The target was a phosphoribosyltransferase domain-containing protein from Bacteroidota. Its binding site combined exposed hydrophobic side chains on strands and a neighbouring helix with charged residues in the surrounding loops.

Target sequence: MLRELIHLFYPRLCIACNGNLLHNETFLCTGCLFHLPQTHFHTLPENPIAKTFWGRLPVQHAMAFLFFKKGNSVQHILHEIKYKNNTDLAQFIGRYYGSILKQNMLHWDAVAAIPLHKSKLKKRGYNQSGLIAKGLAEALGVEDISNSLLRLKATETQTRKHRFERWENVEEVFMLDEPALFEGKHVLLVDDVITTGATLEACGKAILAAPGTTLSVACIAYANT

Starting minibinder, 63 residues long: SPSLNFTEEEQEDILRRIQEVAKGGGEDAETARMMLEVWEKHKDTPSKSYPYYYMNQYLLQLQ

Backbone model:
């Protein structure tokens, strides 16, 4: 009753199509959820993301939830998460994706998100990949160990700057604050968008330094480049 | 796990070089000091070898 009255004054709209949401719908209407451009890469061991890491990062699974294309529904979802401070949407997307992965009998011991730089986290107040990872961990029924990943800065040298400008690779410094939380675990490392995979590779190498770890990587959006 | 098989001499050299970076200024010194905090936290635990991997990777990036 009260919820219905609130919606007369503040209509709930689908992020993708801008249509009115039914009472049992949140963020996205059923039609838009059904038509999400899913990659299904979790079913394809030799998908384009997995091939990107071949010879660079040993991963068990490399996958993405959705295909990103300019102007599609995924762009609207990512824009809402990143620029509209919709933290509940980020967590919802993580839970929805995690339920799909669980139904496909994929298993991990823990989930961890790519950390933000300390300065960017202070400015923004939250990590979008962290909220996605929280949703994934909830749906998968596993621990979220994101707080044990550190992202540090390194000063660019003249030689480094020249090399990076050519490849557009970012050499990040990542470190485990609590290596014991990773030891012997199959970890799902999460980011929001993948392009070159450089950030996932750098962070994944830091995780794999812990004895007995194995790694999978996932992102919400795959941008074919 | 790759690169956790540093000898004692290699560990001492890595630590010494990180300590030298930490004495300077700027972002490199801040990063080195954060690595030393993690090292100090774990030096008397079963996790004592992990910080040397990260410190060594960082020193290689500074070259």
């Amino acid at each position: 009753m009260l919820r219905e009255l609130i919606h007369l004054f503040y209509p709930r709209l689908c992020i993708a199509c801008n249509g009115n949401l039914l009472h049992n719908e949140t963020f996205l209407c059923t039609g838009c959820l059904f038509h999400l451009p899913q990659t299904h890469f979790h079913t394809l061991p030799e998908n384009p993301i997995a091939k990107t890491f071949w010879g660079r990062l040993p991963v068990q699974h490399a996958m993405a939830f959705l295909f990103f294309k300019k102007g599609n529904s995924v762009q609207h979802i990512l824009h809402e998460i990143k620029y509209k401070n919709n933290t509940d949407l980020a967590q919802f997307i993580g839970r929805y994706y995690g339920s799909i992965l669980k139904q496909n009998m994929l298993h991990w011991d823990a989930v961890a998100a790519i950390p933000l730089h300390k300065s960017k986290l202070k400015k923004r107040g939250y990590n979008q990949s962290g909220l996605i990872a929280k949703g994934l961990a909830e749906a998968l029924g596993v621990e979220d160990i994101s707080n044990s990943l550190l992202r540090l800065k390194a000063t660019e040298t003249q030689t480094r700057k020249h090399r990076f400008e050519r490849w557009e690779n970012v050499e990040e410094v990542f470190m485990l604050d609590e290596p014991a939380l990773f030891e012997g675990k199959h970890v799902l490392l999460v980011d929001d968008v993948i392009t070159t995979g450089a950030t996932l590779e750098a962070c994944g190498k830091a995780i794999l330094a812990a004895p007995g770890t194995t790694l999978s990587v996932a992102c919400i959006a795959y941008a074919n480049t | 796990s790759p690169s956790l098989n540093f000898t004692e001499e290699e560990q001492e050299d890595i630590l010494r070089r990180i300590q030298e970076v930490a004495k300077g200024g700027g972002e490199d010194a801040e990063t080195a000091r954060m690595m030393l905090e993690v090292w100090e936290k774990h030096k008397d635990t079963p996790s004592k070898s992990y910080p040397y991997y990260y410190m060594n990777q960082y020193l290689l990036q500074l070259q």

The binder's second helix lay across target Leu152 and Met175, with salt bridges to Lys153 at one end and Asp177 and Glu178 at the other. Its third helix placed tyrosines against target Val173, Met175, Leu176, Pro179 and the region around Ala209. Every structure and effect described here was computed by a predictive model, and none was measured. Each round modified the best design so far, called the reference, and was judged against it.

## Round 1: position 31

The substitution p.Thr31Asn left predicted binding essentially unchanged. In the binder's second helix, Thr31 had rested against target Leu152 and hydrogen-bonded to the backbone of Lys153. Asparagine, also small and polar, did both. The pose shifted, adding a salt bridge between binder Glu30 and target Lys153 and a contact between binder Tyr50 and target Ala209, but the starting design remained the reference.

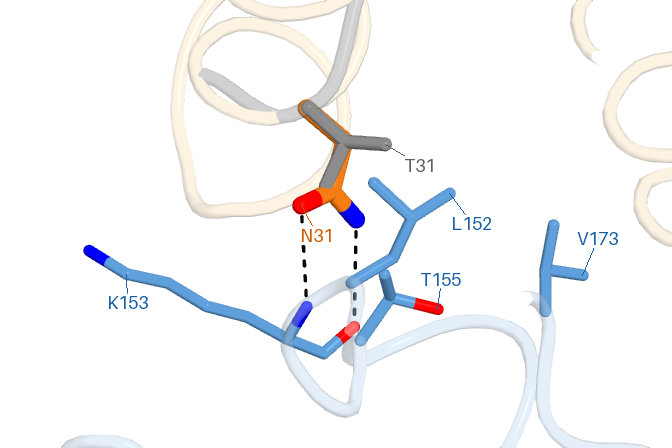
The p.Thr31Asn site, with the old side chain in gray, the new in orange, and target Leu152, Lys153, Thr155 and Val173 in blue. These views use one predicted model apiece and draw its polar contacts as dashes; the text counts only contacts that most of the models share.

## Round 2: positions 58 and 61

For p.Tyr58Leu with p.Gln61Leu, the predicted change in binding was a large decrease. In the third helix, Tyr58 had covered target Val173, while Gln61 only grazed that area. The variant could not be placed reliably on the target and was discarded. Losing the broad aromatic surface may have been responsible, although the substitutions were not tested separately.

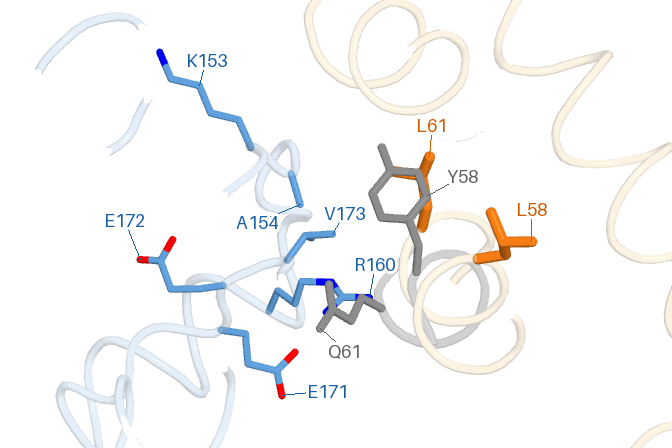
The substitutions p.Tyr58Leu and p.Gln61Leu, laid onto the earlier pose near target Ala154, Arg160, Glu171, Glu172 and Val173.

## Round 3: position 31

The binder was modified through p.Thr31Trp, and its predicted affinity fell sharply. Threonine had fitted against target Leu152 and the Lys153 backbone, whereas the tryptophan variant had no dependable binding arrangement. The indole ring was probably too large for a position so close to the target's main chain. Threonine was retained.

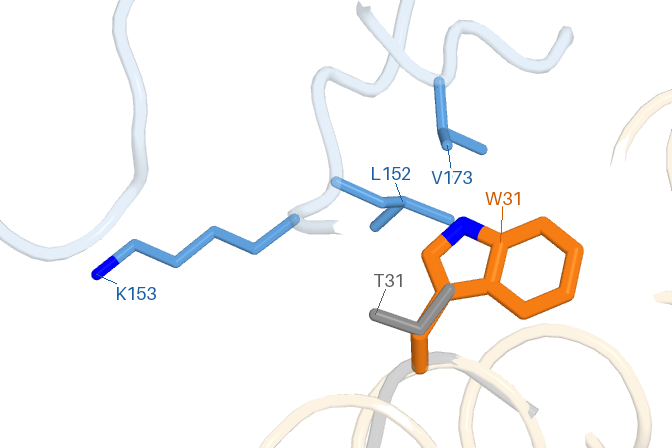
The substitution p.Thr31Trp, superimposed on the earlier pose beside target Leu152, Lys153 and Val173.

## Round 4: position 41

The substitution p.Lys41Tyr greatly weakened predicted binding. Lys41, late in the binder's second helix, had formed salt bridges with target Asp177 and Glu178. With tyrosine, the binder's placement became uncertain, plausibly because a neutral ring could not complement this acidic loop. The reference kept its lysine.

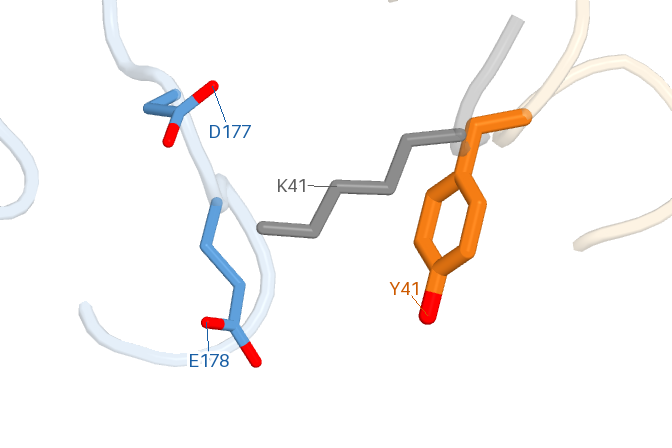
The p.Lys41Tyr site with target Asp177 and Glu178.

## Round 5: positions 31 and 54

For p.Thr31Val with p.Tyr54Phe, the computed change in binding was an increase. Val31 stayed against target Leu152, and Phe54, in the third helix, stayed against target Met175, Leu176 and Ala206. Each position lost a hydroxyl group and its hydrogen bond to the target backbone, at Lys153 and Ala206 respectively. Elsewhere, binder Lys41 gained a hydrogen bond to the backbone of target Asp177, and binder His42 lost contact with target Pro179.

Burying a hydroxyl costs its interactions with water, and the original hydrogen bonds may not have repaid that cost. Neither substitution could be credited alone, and both entered the new reference.

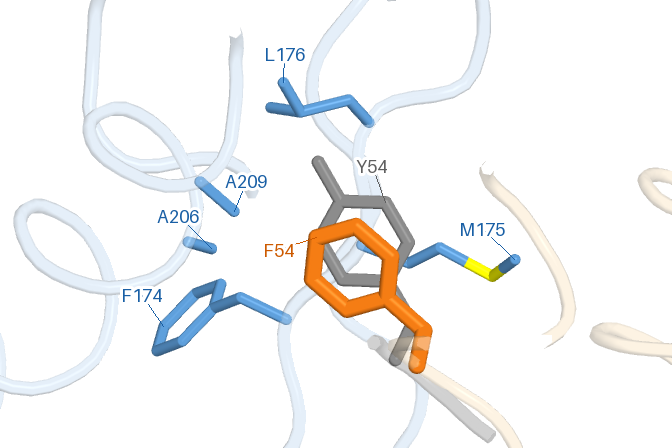
The p.Tyr54Phe site among target Phe174, Met175, Leu176, Ala206 and Ala209.

## Round 6: position 28

With p.Asp28Asn, the binder's predicted affinity held steady. In the current reference, Asp28 of the second helix formed a salt bridge with target Lys153. The neutral amide only brushed that lysine, and binder Lys41 lost its hydrogen bond to the target backbone. This salt bridge appeared dispensable, and the reference stood.

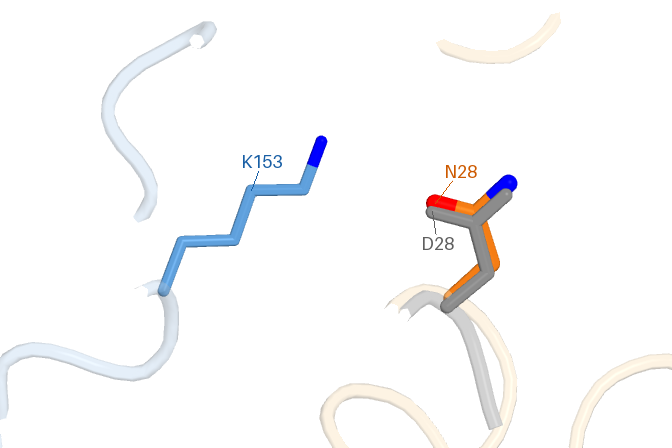
The p.Asp28Asn site beside target Lys153.

## Round 7: position 38

The substitution p.Val38Leu left modelled binding about the same. Val38, in the second helix, had touched target Met175. The longer leucine also reached target Leu150 and Asp177, while binder Ser47 met target Pro179. There was evidently room for leucine, but the added contact brought no clear benefit, so valine stayed.

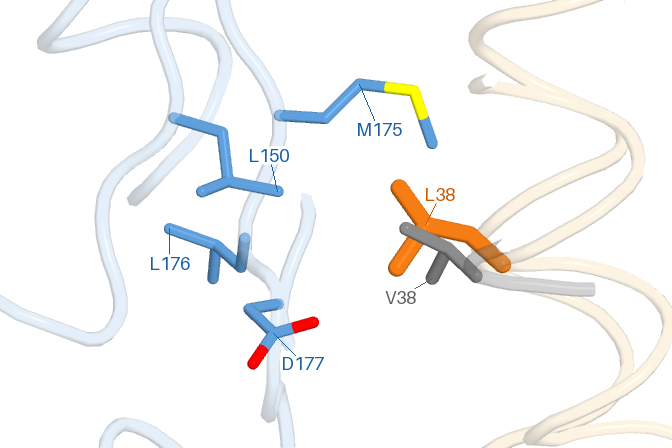
The p.Val38Leu site with target Leu150, Met175, Leu176 and Asp177.

## Round 8: position 51

The predicted effect of p.Pro51Trp was a large decrease in binding. Pro51, in the third helix, had scarcely reached target Met175. Tryptophan spread across Met175, Leu176, Asp177 and Pro179, but binder Lys41 lost its salt bridge to target Glu178 and its hydrogen bond to the Asp177 backbone. The bulky ring may have gained its contacts by disturbing the fit at the acidic loop. It was not carried forward.

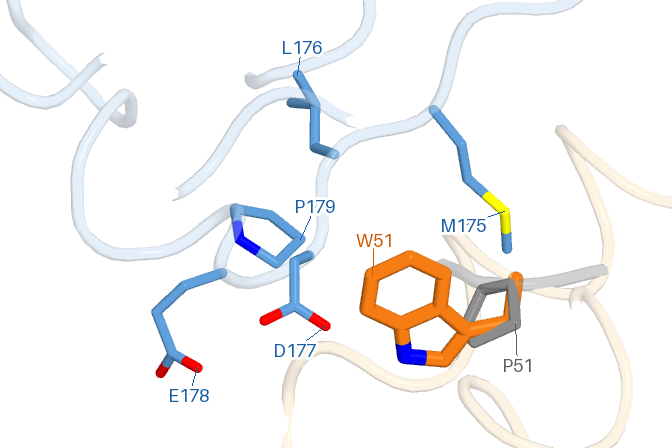
The p.Pro51Trp site against target residues Met175 through Pro179.

## Round 9: positions 27 and 50

When the binder received p.Glu27Asp and p.Tyr50Ala, its predicted affinity fell steeply. Glu27, in the second helix, had lain along target Lys153 and hydrogen-bonded to the backbone of Ala154 and Thr155, whereas the shorter aspartate hardly reached Lys153. Tyr50, in the third helix, had covered target Leu176, Pro179, Ala209 and Ala210, of which alanine kept only Pro179. Binder Lys41 again lost its links to target Glu178 and the Asp177 backbone. Either shortened side chain, or both, could have caused the decline, and the pair was discarded.

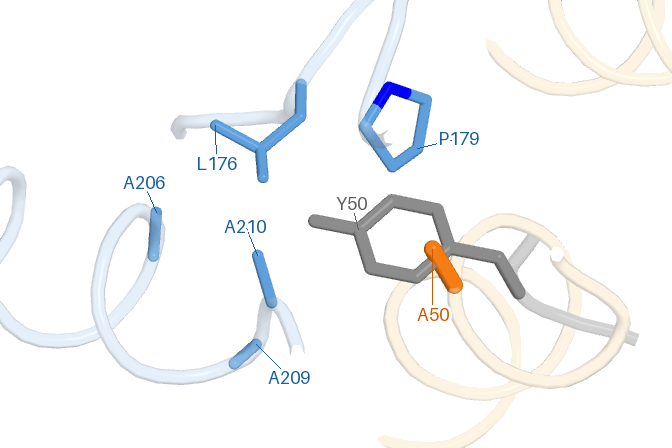
The p.Tyr50Ala site with target Leu176, Pro179, Ala206, Ala209 and Ala210.

## Round 10: positions 2 and 34

Together, p.Pro2Val and p.Met34Glu left predicted binding largely unchanged. In the binder's opening loop, valine gave up proline's contact with target Ala209. In the second helix, Glu34 preserved methionine's contact with target Leu152 and added a salt bridge to Lys118. The effects may have been small or may have cancelled, and neither substitution was kept.

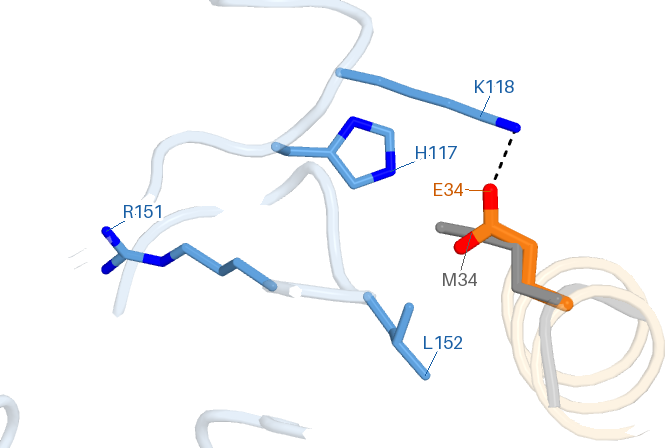
The p.Met34Glu site near target His117, Lys118, Arg151 and Leu152.

## Round 11: position 51

For p.Pro51Val, the predicted change in binding was an increase. Valine settled against target Met175, which proline had only skimmed. Binder His42 gained contacts with target Glu178 and Pro179, and binder Ser47 also reached Pro179. Unlike tryptophan, valine seemed to fill the available space without crowding the neighbouring loop. This variant became the reference.

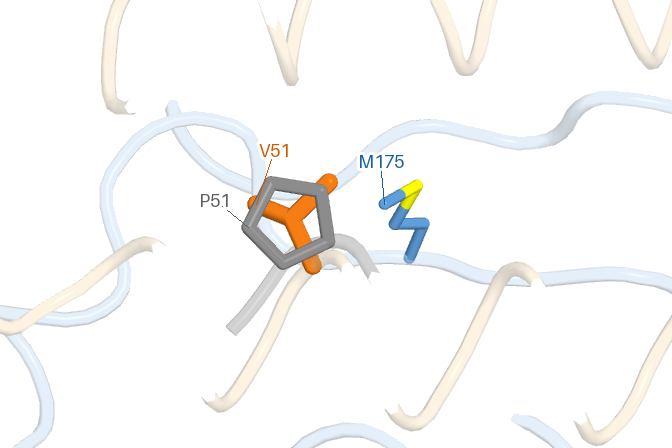
The p.Pro51Val site beside target Met175.

## Round 12: position 53

The binder was altered through p.Tyr53Asp, and its computed affinity held steady. Tyr53, in the third helix, had leaned on target Ala209, while aspartate found no lasting partner. Binder Pro2, Met35 and Tyr50 also lost interactions, but binder Phe54 gained contact with target Leu152, Val173 and Phe174. This redistribution may have offset the losses. The reference was unchanged.

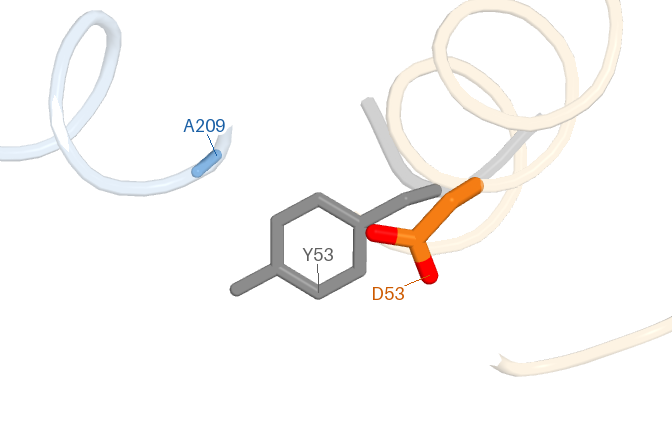
The p.Tyr53Asp site with target Ala209.

## Round 13: position 41

The substitution p.Lys41Gln weakened predicted binding. The salt bridges to target Asp177 and Glu178 gave way to a glancing contact with Asp177. Glutamine is flexible and polar but uncharged, so this result, together with that for tyrosine, suggested that the positive charge mattered. Lysine was again retained.

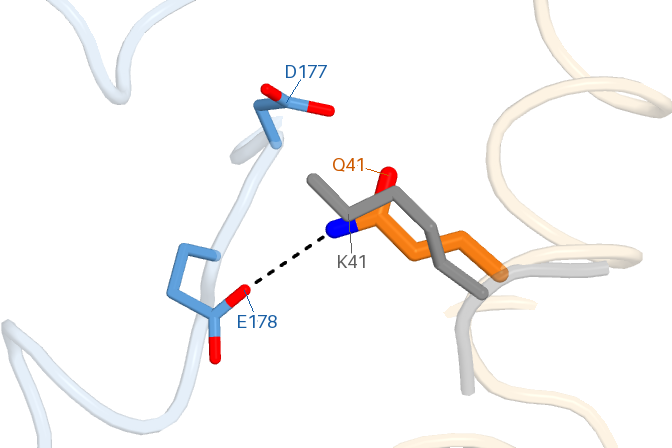
The p.Lys41Gln site facing target Asp177 and Glu178.

## Round 14: position 54

The modelled effect of p.Phe54Met was an increase in binding. Phenylalanine had contacted target Met175, Ala206 and Ala209, and methionine kept only Met175 and Ala206. The contacts alone did not explain the gain, although a flexible hydrophobic chain might have fitted more comfortably than a rigid ring. Met54 joined the reference.

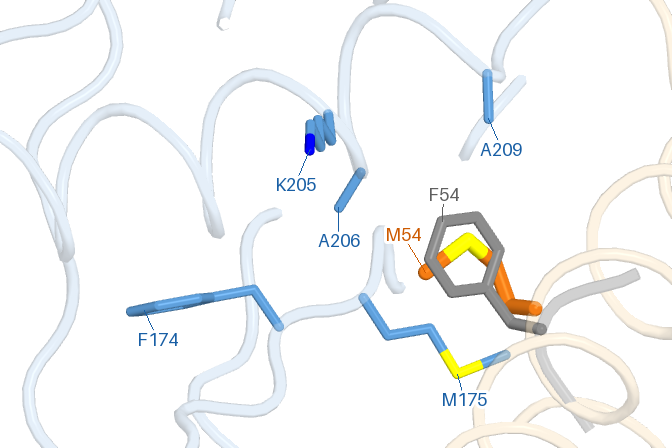
The p.Phe54Met site among target Phe174, Met175, Lys205, Ala206 and Ala209.

## Round 15: positions 4 and 51

With p.Leu4Glu and p.Val51Thr, the binder's predicted affinity stayed about level. In the opening loop, glutamate lost leucine's contact with target Pro211, which binder Ser3 took up. Thr51 lay against target Met175 as valine had, and binder Tyr50 also reached that methionine. Threonine resembles valine in shape, so size may have mattered more than strict hydrophobicity at position 51, though the paired change left this uncertain. Neither substitution was adopted.

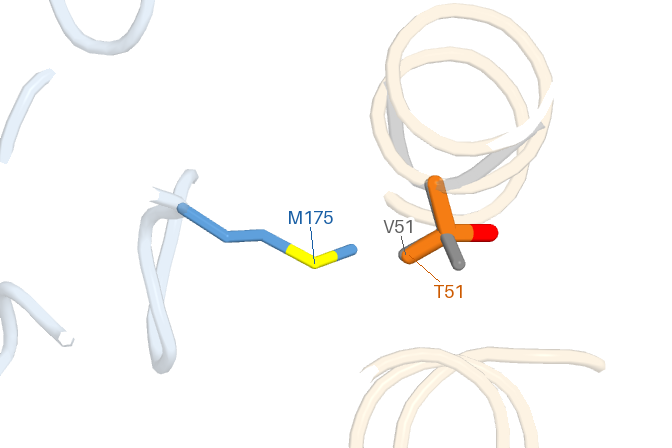
The p.Val51Thr site next to target Met175.

## The resulting design

The best design was the reference established in round 14. It differed from the start by p.Thr31Val, p.Pro51Val and p.Tyr54Met, with far better predicted binding and a confidently modelled interface.

Final sequence: SPSLNFTEEEQEDILRRIQEVAKGGGEDAEVARMMLEVWEKHKDTPSKSYVYYMMNQYLLQLQ

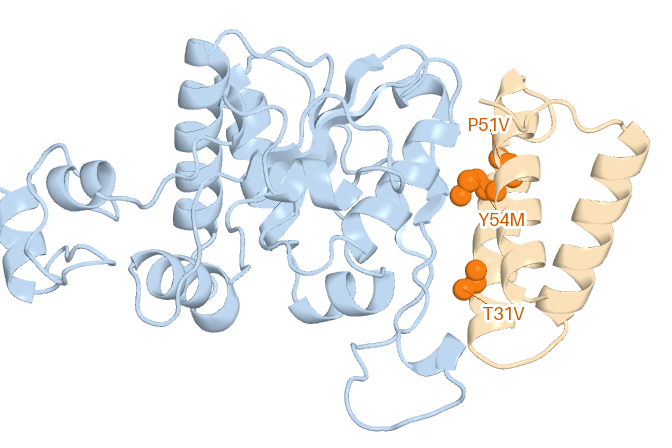
The whole final complex, with the target in pale blue, the binder in pale orange and the side chains that differ from the start as orange spheres.

The predictions favored a closely fitted hydrophobic face over target Leu152, Met175 and Ala206. On the binder, this meant compact side chains such as valine at positions 31 and 51 and methionine at 54, supported by Met34, Met35 and Val38. They also favored a positive charge at position 41, facing target Asp177 and Glu178. Binder Tyr50 and Tyr58, with their broad rings, and Glu27, with its reach to the target backbone, appeared worth preserving, although the evidence came only from paired substitutions.

Binder positions 2, 4, 28, 34, 38 and 53 tolerated the replacements tried without clear gain. The predictions argued against tryptophan at 31 or 51, a neutral residue at 41, shortening 27 and 50 together, and placing leucines at both 58 and 61. They favored side chains matched to the local space and charge over those that simply touched more of the target.